# Minibinder design against Paracoccaceae ADP-ribose pyrophosphatase

The target is ADP-ribose pyrophosphatase from Paracoccaceae.

Target sequence: MAALEVSGRDDPRLDDPALLALILGPGGTGGAARLAFWQAATLGQAAPDPALERRLAGDILALMGRYPADRLAQLRGPMLSRAASALRADRRAANGPLDGAVEVSEWAHPFRGFFAVEVADLRHRRFAGGMTGPIRREMFVATDAVTVLPYDPLRDRVLLVEQFRAGPLARGEARPWLIEAVAGRIDAGETPEQAARREAAEEAGIALGALIPVADYYPSPGAMTEYLYSYVALADLPEGTGGLHGLESEGEDIRTHVIPFDQAMRWMAEGRLANAPLILSLFWLARERERLRGTARGL

Starting binder: MIKFDFDDFIFELEILMKRAKTEEEARKIIEKFARQLRGLMRIYAILNGQSEEEEEREYERHYKRYKREAERLLEEFRRRHGR

Nothing here has been measured: all structures and effects on binding are computed predictions.

## 1. L16F

This variant comes out far behind the starting design in the prediction. Leu16, in the binder's first helix, rests against the target's Ala201, whereas with Phe16 the binder cannot be placed reliably at all. An alanine lets a neighboring helix approach closely, and the aromatic ring is probably too bulky for that fit.

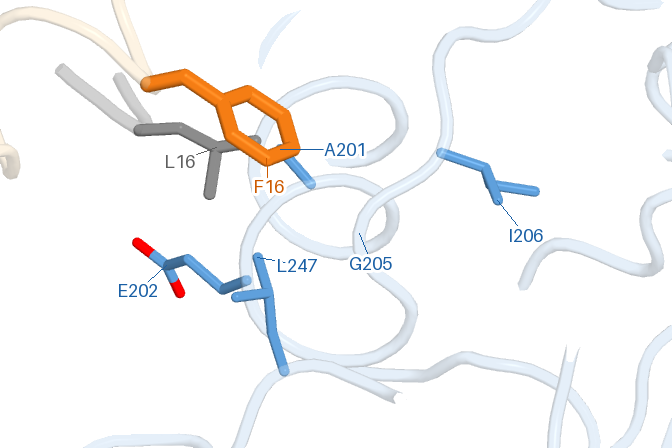
L16F near target Ala201, Glu202 and Gly205, with the old side chain gray, the new one orange and target residues blue. These views use one predicted model apiece and draw its polar contacts as dashes; the description keeps to bonds found in a majority of the models.

## 2. I46V

The modelled interface improves, and this variant becomes the current lead. Binder position 46, in the second helix, touches the target's loop residue Leu154 as either isoleucine or valine. Valine keeps the branched, nonpolar character with one carbon fewer. It may fit more comfortably, but the unchanged contact does not explain the gain.

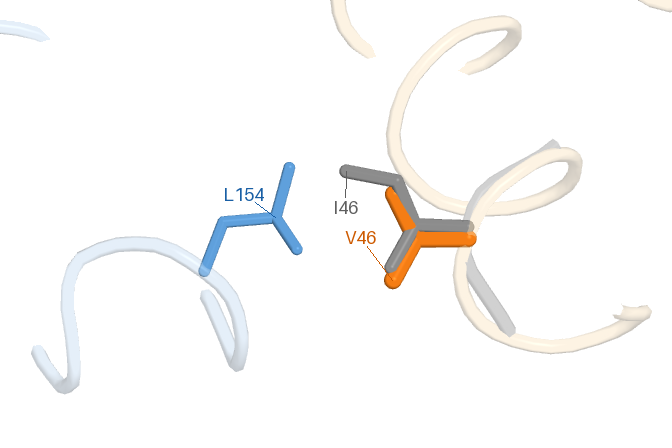
I46V beside target Leu154.

## 3. E12I + R19S + R35Y

The modelled interface deteriorates sharply. In the binder's first helix, Glu12 forms a salt bridge with target Arg197, hydrogen-bonds to the Leu208 backbone and touches Ala207; Ile12 retains only packing against Arg197. Ser19 gives up the salt bridge from Arg19 to target Glu202, while position 35 merely grazes Asp236 either way. Losing these polar links together is a plausible cause, though their individual costs are unknown.

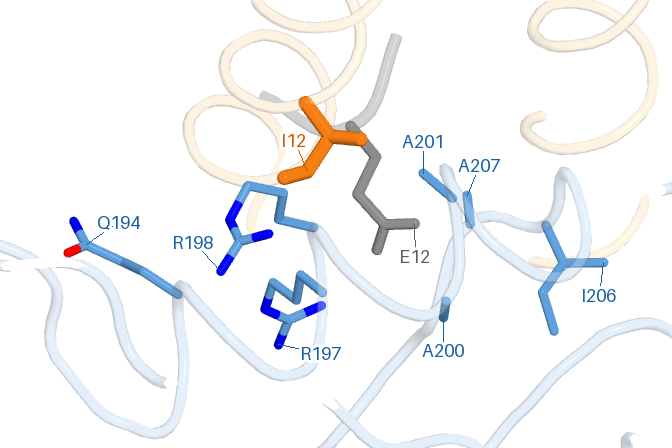
E12I among target Arg197, Ala201 and Ala207.

## 4. I2E + Y44F + V46F

This combination falls behind the current lead in the prediction. Without its hydroxyl, binder Phe44 cannot make the hydrogen bond from Tyr44 to the target's Ala210 backbone, and it contacts Gly209 instead of Leu234. Glu2 brings a charge against nonpolar Leu234. Phe46 reaches beyond Leu154 to target Arg293 and Arg297, but the wider contact does not deliver a net gain.

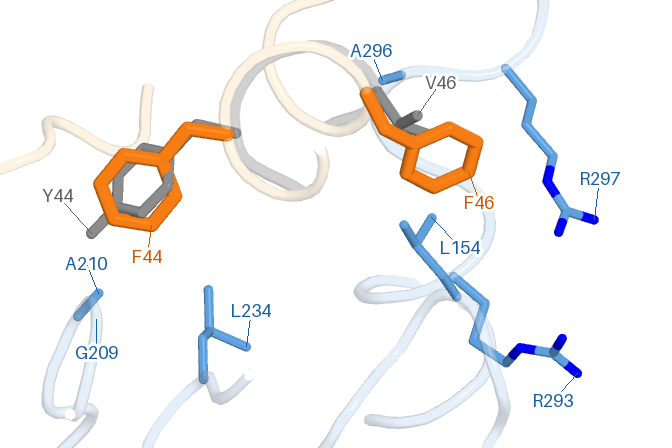
V46F and Y44F with target Leu154, Ala210, Leu234 and Arg297.

## 5. I2T + L16R + F33L + G39A

The prediction puts this variant far behind, with no dependable binding position. In the current lead, Ile2 touches target Leu234, Leu16 meets Ala201 and Gly205, Phe33 covers Ile206 and Ala207, and Gly39 skims Asp236. A long, charged arginine at 16 is a reasonable suspect, since phenylalanine there is disruptive on its own. The smaller side chains at 2 and 33 could also cost nonpolar packing.

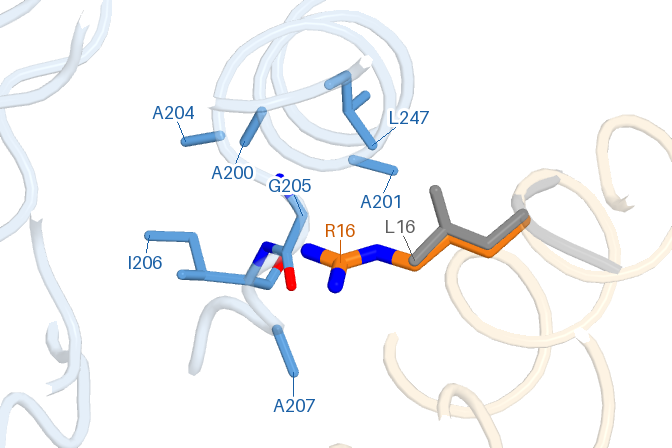
L16R, laid onto the earlier design's pose, near target Ala201, Gly205 and Ile206.

## 6. D8W + E12V + L40Y

Here the modelled interface deteriorates severely, and the binder's placement becomes uncertain. The substitutions remove Asp8 and Glu12, the binder's acidic partners for target Arg197, leaving side chains that cannot balance its charge. Tyr40 also puts a large, polar-tipped ring where Leu40 meets target Gly209 and Ala235. Either effect could contribute.

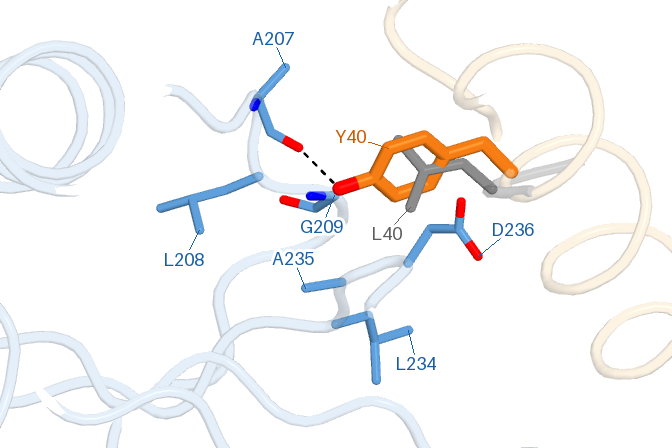
L40Y near target Gly209, Ala235 and Asp236.

## 7. E12Q + G39T + L40I

This variant lands well behind the current lead in the prediction. Binder Gln12 loses the Arg197 salt bridge but keeps the hydrogen bond to the target's Leu208 backbone. Thr39 gains a hydrogen bond to target Asp236, yet Ile40 loses Ala235, and further along the helix Ile43 and Val46 part from Asp236 and Leu154. Neighboring β-branched residues at 39 and 40 may disturb how the second helix sits.

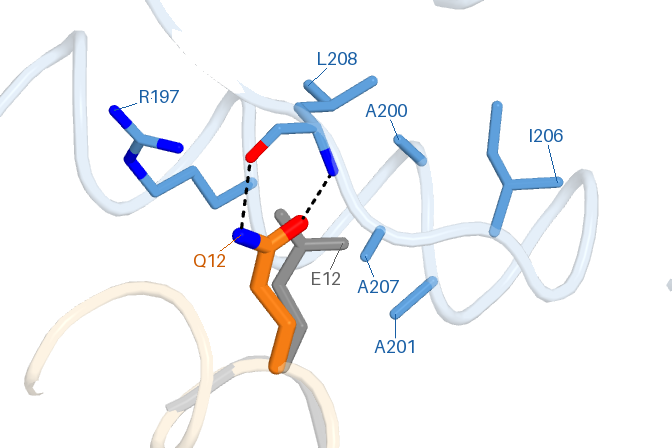
E12Q with target Arg197, Ala207 and Leu208.

## 8. I2L + E12Q + L40F

The prediction is essentially level with the current lead, which stays. Gln12 again keeps the backbone hydrogen bond without the salt bridge. Binder Phe40 spreads onto target Ala207 and Leu208 while retaining Gly209 and Ala235, but Leu2 only brushes Leu234, and Phe33 loses Ile206. Gains and losses may cancel. The result suggests that Gln12 alone does not account for the drop in variant 7.

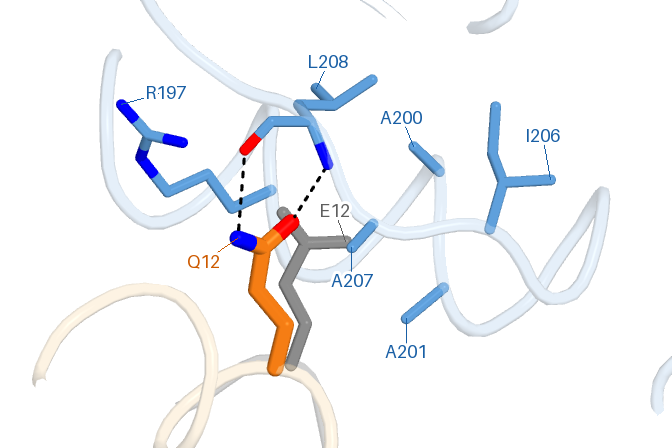
E12Q alongside target Arg197, Ile206 and Leu208.

## 9. E12Q + I15V + R19K

This set comes out ahead in the prediction and becomes the current lead, with Val46 retained. Binder Ile15 touches only target Arg198, whereas the smaller Val15 also meets Ala201 and Glu202, perhaps because the two helices can settle closer. Lys19 preserves the salt bridge to Glu202, and Gln12 preserves the bond to the Leu208 backbone. Binder Val46 and Leu47 also pick up target Ala296. No single substitution can be credited.

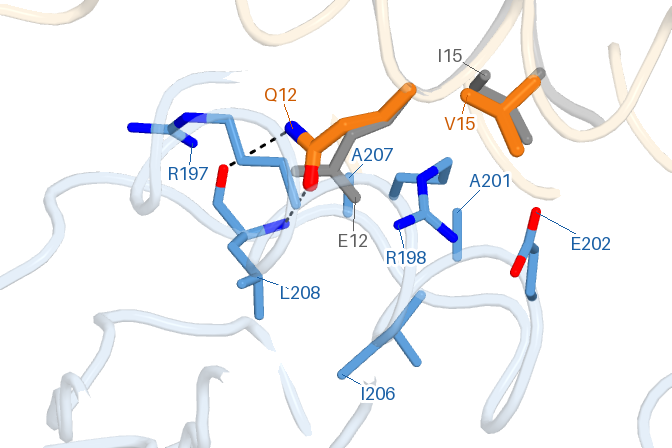
E12Q and I15V with target Arg197, Arg198, Ala201 and Glu202.

## 10. K21I + K32R + L40S

A large deterioration follows in the modelled interface. Small, polar Ser40 abandons the packing of Leu40 against target Gly209 and Ala235 and scarcely reaches Asp236, while binder Leu47 loses Leu234. Arg32 keeps the hydrogen bond that Lys32 makes to the target's Gly205 backbone, and Ile21 loses only a faint loop contact with Glu250. The missing nonpolar bulk at 40 is the likeliest explanation.

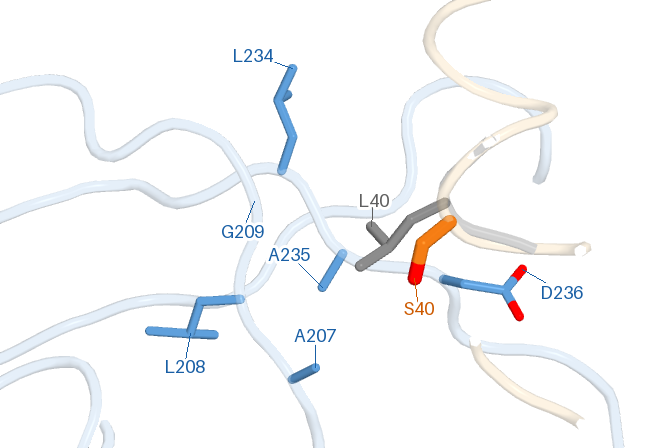
L40S near target Gly209, Leu234, Ala235 and Asp236.

## 11. Q12E + V15I + V46I

Restoring these starting residues leaves the variant behind in the prediction. Binder Glu12 regains its salt bridge with target Arg197, but Ile15 loses Ala201 and Glu202. Ile46 has the same partners as Val46, namely Leu154 and Ala296. The result agrees with a preference for valine at 15 and 46, and the recovered salt bridge is not enough to hold the design level.

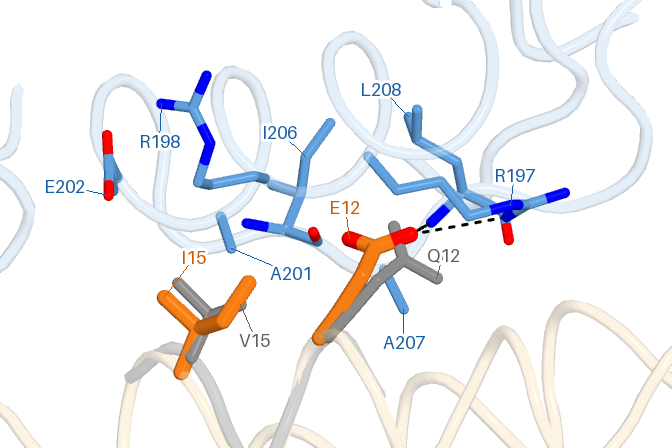
Q12E and V15I with target Arg197, Arg198, Ala201 and Glu202.

## 12. A45E

With this substitution the modelled interface deteriorates. Binder position 45, in the second helix, makes no lasting target contact as alanine or glutamate, although nearby Leu47 loses target Ala296. The effect is presumably indirect, perhaps through helix packing or charge, and the contacts do not establish a cause.

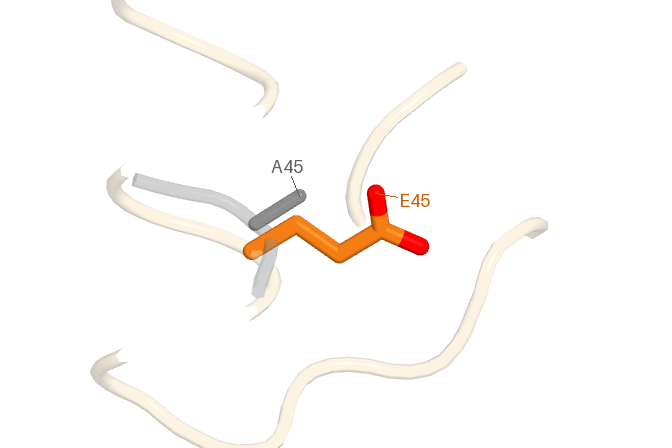
A45E, with no target residue close enough to be drawn.

## 13. I2Y + Q12S + Y66F + E75R

The variant moves ahead in the prediction and takes over as the current lead. Binder Tyr2 keeps target Leu234 and extends its larger surface to Ala210. Ser12 touches only Ala207, giving up Arg197 and the Leu208 hydrogen bond, so that bond appears dispensable here. Binder Gln36 gains a hydrogen bond to the target's Gly205 backbone, while Phe33, Leu40 and Leu47 each lose some packing. Phe66 and Arg75, in the third helix, make no steady target contact. The source of the gain cannot be isolated.

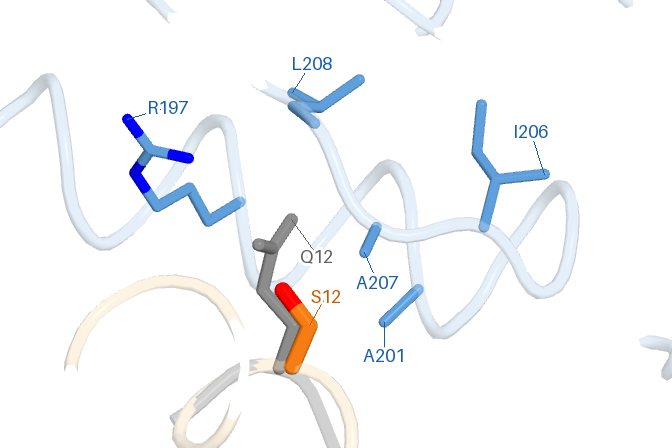
Q12S near target Arg197, Ala207 and Leu208.

## 14. F11Y

The modelled interface is about unchanged, and Phe11 stays. Either ring, projecting from the binder's first helix, lies against target Gln194, Arg197 and Arg198. Aromatic faces suit these long side chains, and the added hydroxyl finds no hydrogen-bond partner on the target.

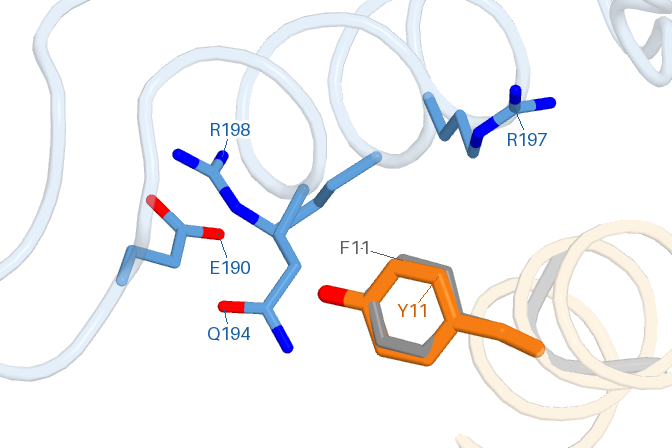
F11Y against target Gln194, Arg197 and Arg198.

## 15. E25V

This variant draws level with the current lead in the prediction and is not carried forward. Glu25, in the binder's second helix, has no stable target contact, while Val25 touches target Leu247. The new nonpolar contact may be too peripheral to matter.

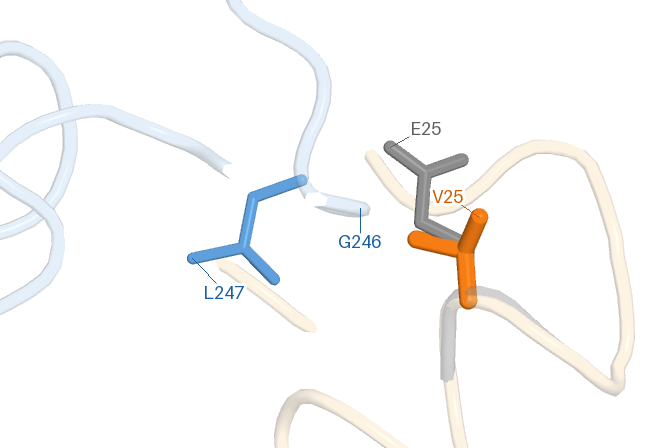
E25V beside target Gly246 and Leu247.

## The final design and what the target favors

The best design is variant 13, which differs from the start by I2Y + E12S + I15V + R19K + I46V + Y66F + E75R. It comes out far ahead of the starting binder in the prediction, with a confidently modelled interface.

Final binder: MYKFDFDDFIFSLEVLMKKAKTEEEARKIIEKFARQLRGLMRIYAVLNGQSEEEEEREYERHYKRFKREAERLLREFRRRHGR

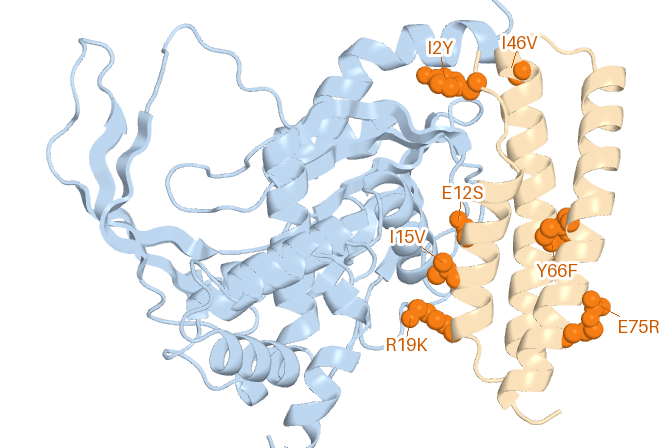
The final complex, with the target pale blue, the binder pale orange and side chains that differ from the start as orange spheres.

Along the binder's first helix, the predictions favor compact nonpolar side chains facing target Ala201: valine at 15 and leucine at 16. Around them, the best design keeps Asp8 paired with target Arg197, an aromatic ring at 11 and a positive charge at 19 for Glu202. Position 12 accommodates polar glutamine or serine and need not form a salt bridge.

The target stretch from Gly205 to Ala210 offers backbone hydrogen bonds to binder Lys32, Gln36 and Tyr44, with Phe9 and Phe33 covering Ala207. Position 40 appears to need leucine or phenylalanine against target Ala235. Binder Ile43 and Val46 meet Leu154, while Tyr2 and Leu47 meet Leu234. Valine at 46 is the only improvement shown by a substitution on its own.

The predictions argue most directly against phenylalanine at 16 and glutamate at 45. Arginine at 16, isoleucine or valine at 12, and serine, isoleucine or tyrosine at 40 are also suspect, though they appear only in combinations. Extra contacts alone do not guarantee a better predicted interface, and several gains come with smaller side chains.